Student: The target is a BON domain-containing protein from Actinomycetes: MLDALPVTDIGKPYKLTLRADATRRAIAEALAPFNGVTVDAVIEDGTVVAIVTLMSEVDKTRVTATLSRYTVPFRLTFQGNS

The starting antibody Fv, numbered sequentially along its heavy chain (HC) and light chain (LC), is: VH: QVQLVQSGAEVKKPGSSVKVSCKASGGTFSGQPISWVRQAPGQGLEWMGWIIPILDDTNYAQKFQGRVIITADESSNTAYMELNSLKSEDTAVYYCAKEVNNFEDDETYYPVWYIAIWGQGTMVTVSS VL: DIVLTQTPLSLPVSLGDQASISCRSSQSLVAYLGITALHWYLQKPGQSPKLLIYKASNRYSGVPDRFSGSGSGTDFTLKISRVEAEDLGVYFCSQGLPDTPRTFGAGTKLELK

Co-folded model of the target and the binder:
């Protein structure tokens, strides 16, 4: 099955917002099996970056592996509890 | 620190198959890809394919598609590369290699991979 | 496939010399966020390759600061400011762009005159 990540759209910044939302949805779908994972997407230097928030370090290895299939940069963050 | 320890040298006849093992020591494979790269005597390096062990997800270089099978056993921390229908030009040292896609100590991952750790290599000689 | 062309193929030096090795790519290696997918490895005689420089200019842990990488787009350079005996061997550039097979340059043999 081909993953439906968006192709980079040269010179069209408003299309980046659409691509960011599509990327967020695709990554959230890929990570649906993980409990408590949330996904956002931001635009940094003209590139979509997925922001993936995990509840704990326990899921880090499998999430990182799952996302290695895609050609989108991602940042892992952890939901803090203090 | 993870080390990759490979099985010993093999001598094979043309038409046969070889299966090289690669065991992670001092840690696990983690969720990152394991690549296989070969080097014929006096030649450069040639990427054969990779596996993401925890996902059992593989990708093969087109030249080897149909001849190479890359597998992994998470319970034993071991990856395998099997090359079928051996010919004399398959004589080479075969390396397993762990790829990463982040800067050291950084939690931002980029789709840019580099090999951080190489196995010691396994010489496979194909001769009649 | 992306072709990497290294020059020179053989580089004779005296200990203490500066050495410079070039790698040219058949297409741009700039990836997402401006990160460059060009890496350098050293293979000492009888050993497996070892990582020196990743993402064009970043020294891997434990690599001496006499090694530096530079370049952008398609043209890259590895420099050794003062060659030591442990630096002898074959240097390979490699690229790791997404959605392409990994490829390597043919190698540059750094050897004593």
């Amino acid at each position: 099955m081909l993953d439906a990540l968006p192709v980079t759209d040269i010179g069209k910044p408003y299309k980046l917002t659409l691509r960011a939302d599509a990327t967020r949805r695709a990554i959230a779908e890929a990570l649906a099996p993980f409990n408590g994972v949330t996904v956002d997407a931001v635009i940094e230097d003209g590139t979509v970056v997925a922001i993936v928030t995990l509840m704990s370090e326990v899921d880090k290895t499998r999430v990182t592996a799952t996302l290695s299939r895609y050609t989108v940069p991602f940042r892992l963050t952890f939901q803090g509890n203090s | 620190q993870v080390q990759l320890v490979q099985s010993g040298a093999e001598v094979k006849k043309p038409g046969s198959s070889v299966k090289v093992s690669c065991k992670a020591s001092g840690g696990t494979f983690s969720g990152q890809p394991i690549s296989w790269v070969r080097q014929a005597p006096g030649q450069g390096l040639e990427w054969m394919g990779w596996i993401i062990p925890i996902l059992d997800d593989t990708n093969y270089a087109q030249k080897f598609q149909g001849r190479v099978i890359i597998t992994a056993d998470e319970s034993s921390n071991t990856a395998y590369m099997e090359l079928n229908s051996l010919k004399s030009e398959d004589t080479a040292v075969y390396y397993c290699a762990k790829e990463v896609n982040n800067f050291e100590d950084d939690e931002t991952y980029y789709p840019v991979w580099y090999i951080a750790i190489w196995g010691q290599g396994t010489m496979v000689t194909v001769s009649s | 496939d992306i072709v990497l062309t290294q020059t020179p193929l053989s580089l004779p030096v005296s200990l203490g010399d500066q050495a410079s090795i070039s790698c040219r790519s058949s297409q741009s290696l700039v990836a997402y966020l401006g990160i460059t997918a060009l890496h350098w490895y050293l293979q000492k005689p009888g050993q497996s390759p070892k990582l020196l420089i990743y993402k064009a200019s970043n020294r891997y842990s434990g690599v001496p600061d006499r090694f530096s990488g530079s370049g952008s787009g398609t043209d890259f350079t590895l420099k050794i400011s003062r060659v030591e005996a442990e630096d002898l061997g074959v240097y390979f550039c490699s690229q790791g762009l997404p959605d392409t097979p990994r490829t390597f340059g043919a190698g540059t043999k750094l050897e004593l005159k």

Tutor: All the structures and binding effects here are predicted by computation, not measured.

Student: What does HC P111→V in CDR-H3 do?

Tutor: Computed binding stays about level, so we keep the starting design. Proline rests against target T71, V72 and P73, whereas valine meets target S68 and F74 in a shifted pose. HC Y110 picks up target T71, while HC E107 loses its salt bridge to target K60. The gains and losses seem to balance.

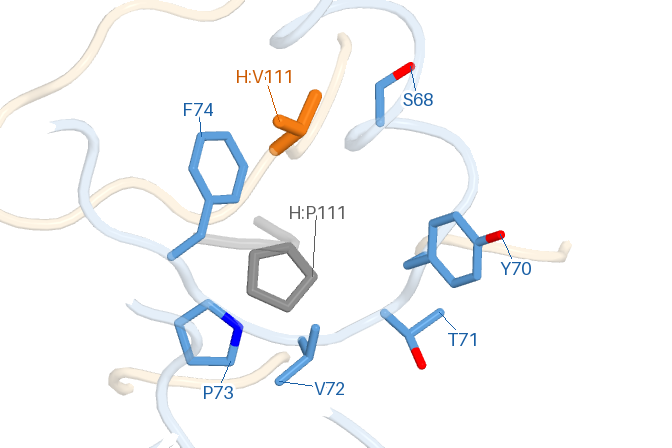
HC P111→V is shown near target S68 and Y70 to F74, with the old side chain gray, the new one orange and the target blue. These views use one predicted model apiece and draw its polar contacts as dashes; only those that persist from model to model count as bonds in the text.

Student: What about HC N101→D in CDR-H3, with LC V30→Q and L33→D in CDR-L1?

Tutor: The modelled interaction gets stronger, making this the best design so far. None of the new residues holds a steady contact, although LC L33 previously touched target T47 and P73. The pose moves: HC I52 reaches target R69, HC F103 meets target F74, and HC I54 gains a backbone hydrogen bond to target R62. The benefit may come from this reseating, but no single change can be credited.

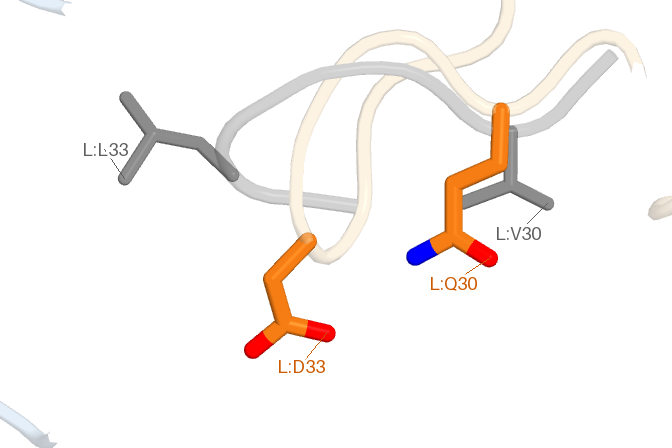
LC L33→D and V30→Q are shown with the old binder laid onto the new pose and no target residue close enough to draw.

Student: Suppose we add HC G31→S in CDR-H1, plus HC D105→T and Y110→N in CDR-H3?

Tutor: That is a far poorer predicted binder, with no reliable placement on the target. HC G31 only grazes the surface, but HC D105 pairs with target K60 and HC Y110 lies against target P73. Removing the charge or the ring could hurt, and this step cannot separate them.

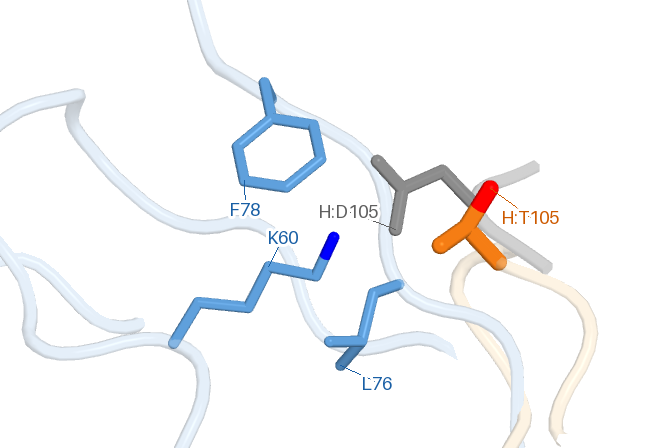
HC D105→T is laid onto the earlier pose, beside target K60, L76 and F78.

Student: How do HC E107→D and W113→V, both in CDR-H3, fare?

Tutor: They are predicted to be tolerated, with no gain, and are not kept. Either acid at HC 107 just skims target F74 and R75. Valine gives up tryptophan's contacts with target S68 and R69, while HC Y109 gains target T64 and HC P111 gains target V72, perhaps compensating.

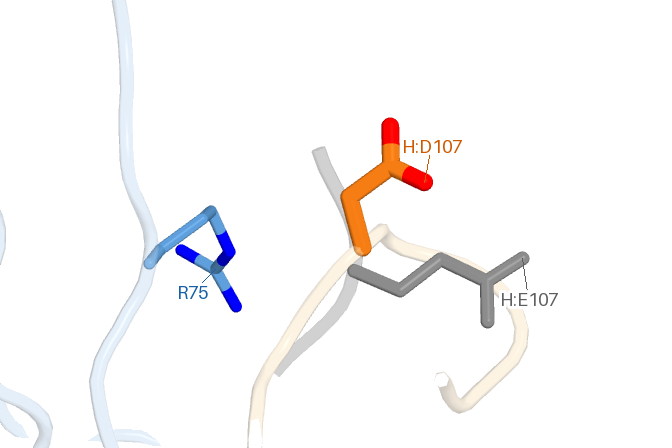
HC E107→D is shown beside target R75.

Student: And HC I54→A in CDR-H2, HC D106→E in CDR-H3 and LC Y32→T in CDR-L1?

Tutor: Computed binding goes down sharply, and the pose becomes uncertain. HC I54 normally nestles against T61 and R62 on the target helix, LC Y32 covers target T71 and P73, and HC D106 bonds backbone to backbone with target L76. Shrinking two packing side chains is a plausible cause, though the longer acid could contribute.

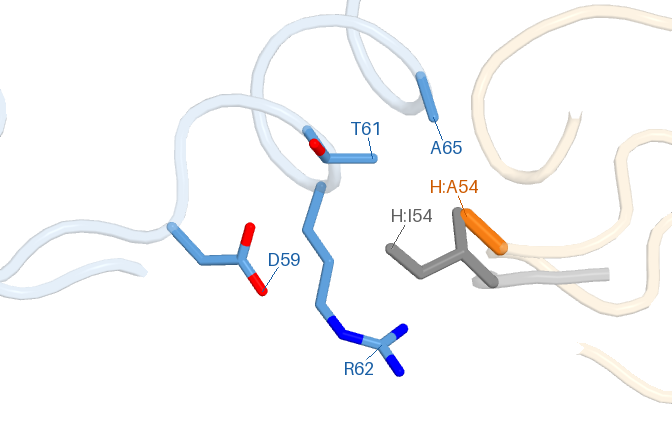
HC I54→A is shown with target D59, T61, R62 and A65.

Student: What if the changes are HC I54→T, D106→V and W113→Y?

Tutor: The design ranks far worse. In an altered pose, threonine loses isoleucine's hold on the helix, and valine loses the backbone bond to target L76. Tyrosine trades target S68 and R69 for a hydrogen bond to the target T71 backbone. Both steps that alter HC I54 and D106 do badly, though neither isolates one of them.

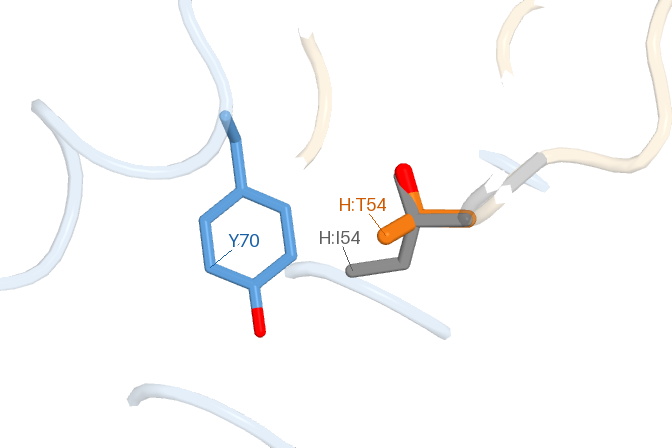
HC I54→T is shown with target Y70, the old binder laid onto the new pose.

Student: What comes of HC P33→A in CDR-H1 with HC D57→E in CDR-H2?

Tutor: The pair is predicted to be advantageous and becomes the best design so far. HC 33 has no lasting target contact before or after. Glutamate keeps aspartate's salt bridge to target R69 and also lies along that arginine, presumably using its extra methylene. An indirect effect of the alanine remains possible.

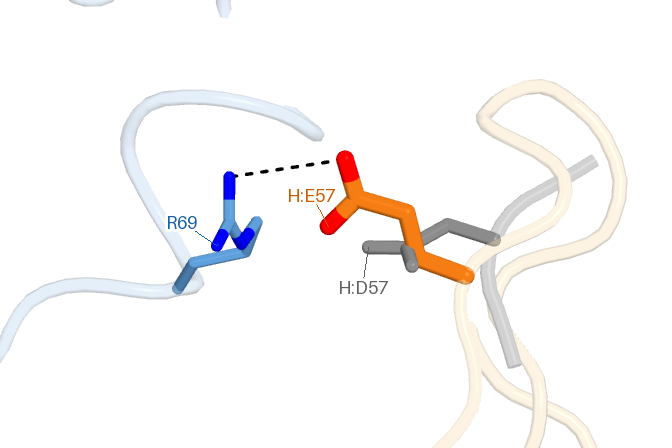
HC D57→E is shown beside target R69.

Student: Where do HC L55→Y in CDR-H2, HC F103→W in CDR-H3 and LC P98→V in CDR-L3 take us?

Tutor: To a much weaker modelled interaction, without a trustworthy pose. Beforehand, HC L55 sits against target A65 and R69, HC F103 against target F74 and L76, and LC P98 against target T71. The larger rings may crowd their sites, but any of these changes could be responsible.

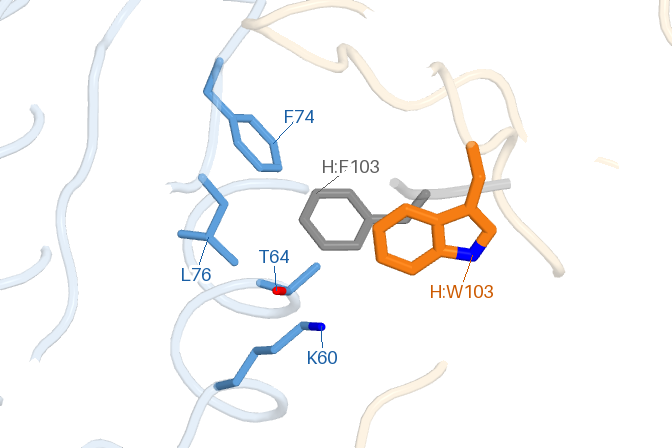
HC F103→W is laid onto the earlier pose, among target K60, T64, F74 and L76.

Student: What about HC L55→W alone?

Tutor: It is predicted to be severely damaging, and again no dependable pose emerges. Leucine fits close to the helix at target A65, where I infer there is little room for a bulky aromatic. That would also fit the tyrosine result.

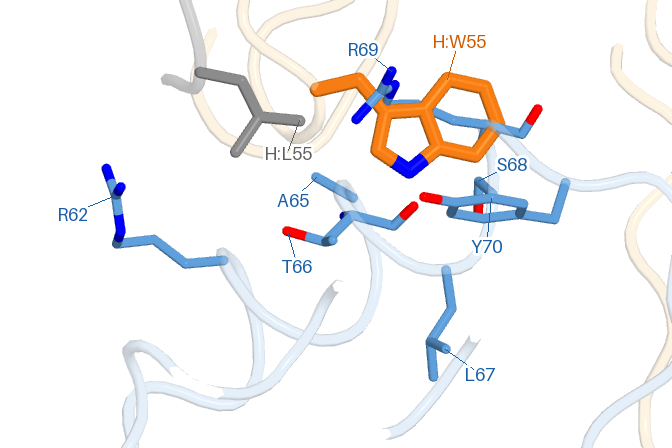
HC L55→W is laid onto the earlier pose, beside target R62 and A65 to Y70.

Student: And HC F103→L alone?

Tutor: Computed binding goes down a long way. Phenylalanine touches target F74 and L76, whereas leucine holds neither, and HC P111 loses target F74 too. This hydrophobic patch seems to suit phenylalanine's particular size and flat shape.

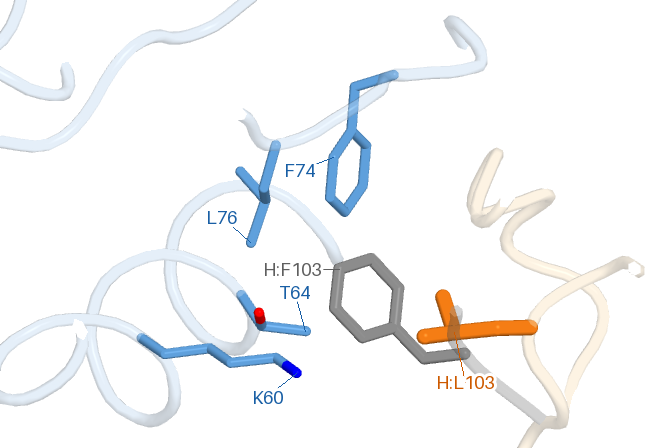
HC F103→L is shown with target K60, T64, F74 and L76.

Student: What happens next door, with HC N102→L?

Tutor: It gives a better predicted binder, which we carry forward as the best design so far. Neither residue steadily touches the target, so the effect is probably indirect, perhaps through the shape of CDR-H3. HC L55 gains target R62 and T66, and HC T108 settles against target R75. Meanwhile HC F103 lets go of target L76, and the HC D105 salt bridge to target K60 disappears.

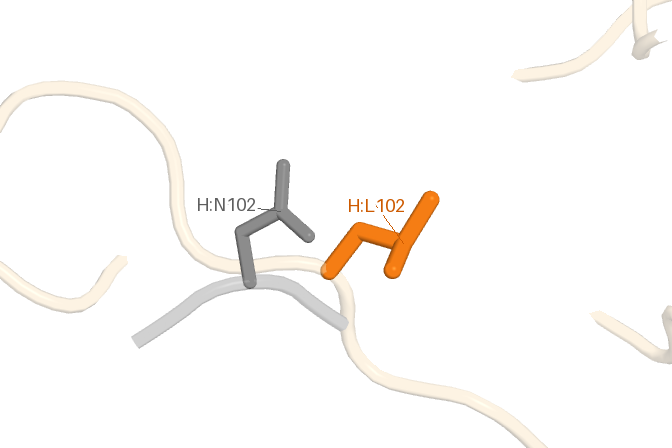
HC N102→L is shown with no target residue close enough to draw.

Student: How does HC P111→N compare?

Tutor: It ranks much worse. Proline now lies against target S68 and F74. Asparagine keeps S68 and hydrogen bonds to the target backbone at L67 and Y70, but loses F74, while HC W113 loses target R69. Burying an amide costs it its bonds to water, which the new bonds may not repay.

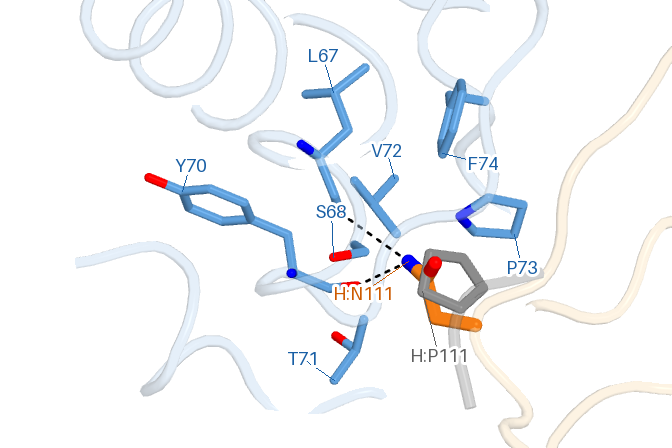
HC P111→N is shown with target L67, S68 and Y70 to F74.

Student: What is the effect of HC Y110→S?

Tutor: The modelled interaction gets far weaker. Serine cannot replace the ring's contact with target P73, and LC Y32 also slips off target T71. A new hydrogen bond from LC D33 to target T47 does not make up for it. Aromatic rings stack well on proline, which may also help explain the earlier step containing HC Y110→N.

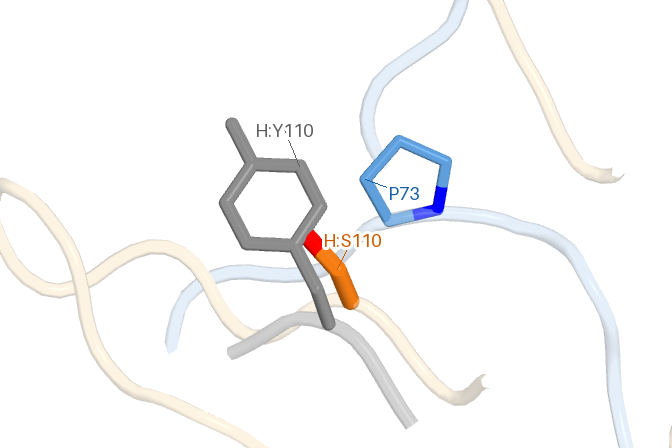
HC Y110→S is shown beside target P73.

Student: What about HC E57→T and T108→I, with LC D99→N in CDR-L3?

Tutor: The ranking hardly moves, so they are left out. Threonine at HC 57 drops the salt bridge to target R69, but HC D101 forms one instead, possibly covering the loss. Isoleucine at HC 108 gives up a hydrogen bond to target R75 while touching both R75 and P73. LC 99 stays at the fringe.

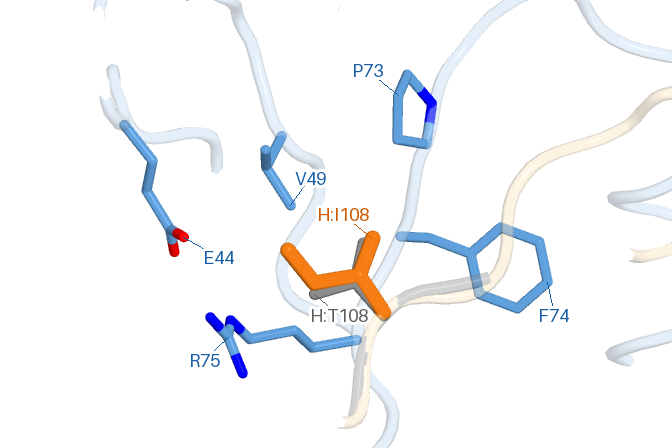
HC T108→I is shown with target E44, V49, P73, F74 and R75.

Student: And HC P111→S?

Tutor: Computed binding is essentially unchanged, and proline stays. Serine loses target F74 but still touches target S68 and hydrogen bonds to its backbone. Since serine and, earlier, valine are tolerated while asparagine is not, compactness may matter more here than polarity.

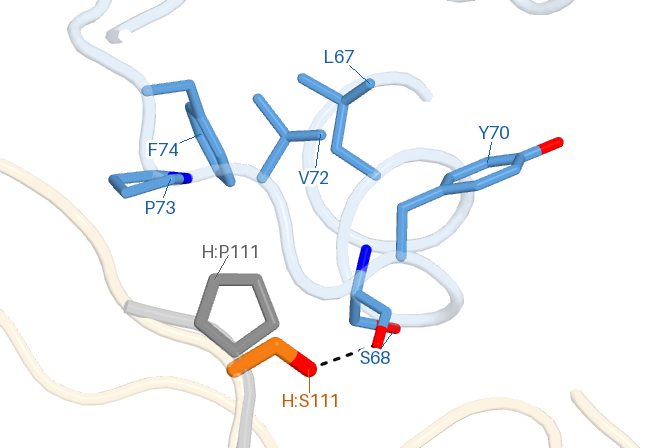
HC P111→S is shown with target L67, S68, Y70, V72, P73 and F74.

Student: How about LC P98→V by itself?

Tutor: It is predicted to be tolerated, without improvement, so it is not adopted. Valine, similarly small and nonpolar, meets the same target residues as proline: R69, Y70 and T71. This suggests that the aromatic changes were the trouble in the earlier step containing it, although the surrounding design differs slightly.

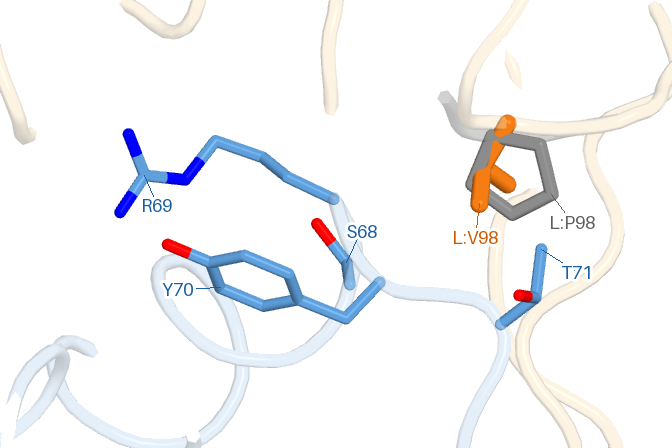
LC P98→V is shown with target S68, R69, Y70 and T71.

Student: Which design is best overall?

Tutor: The one carrying HC P33→A, D57→E, N101→D and N102→L with LC V30→Q and L33→D. It is a far better predicted binder than the start, with a confidently modelled interface.

Its sequence is: VH: QVQLVQSGAEVKKPGSSVKVSCKASGGTFSGQAISWVRQAPGQGLEWMGWIIPILDETNYAQKFQGRVIITADESSNTAYMELNSLKSEDTAVYYCAKEVDLFEDDETYYPVWYIAIWGQGTMVTVSS VL: DIVLTQTPLSLPVSLGDQASISCRSSQSLQAYDGITALHWYLQKPGQSPKLLIYKASNRYSGVPDRFSGSGSGTDFTLKISRVEAEDLGVYFCSQGLPDTPRTFGAGTKLELK

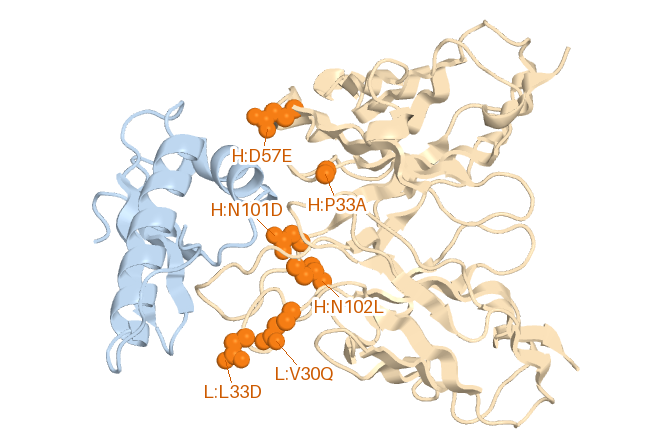
The final complex shows the target in pale blue, the binder in pale orange and the side chains that differ from the start as orange spheres.

Student: So what does this target want from a binder?

Tutor: The predictions favor close packing along its helix from T61 to R69, and across the following loop and strand to L76. On the helix, that means aliphatic side chains such as HC I54 and L55, and an acid near target R69, supplied by HC E57.

On the loop and strand, they favor aromatics: HC Y110 and LC Y32 at target P73, and HC Y109 at target F74 and L76, bonding backbone to backbone with F74. Phenylalanine is preferred at HC 103, compact residues suit HC 111 and LC 98, and leucine at HC 102 appears to help indirectly.

They argue against bulky rings at HC 55, leucine at HC 103, small polar residues at HC 110 and asparagine at HC 111, even when such a change brings new hydrogen bonds.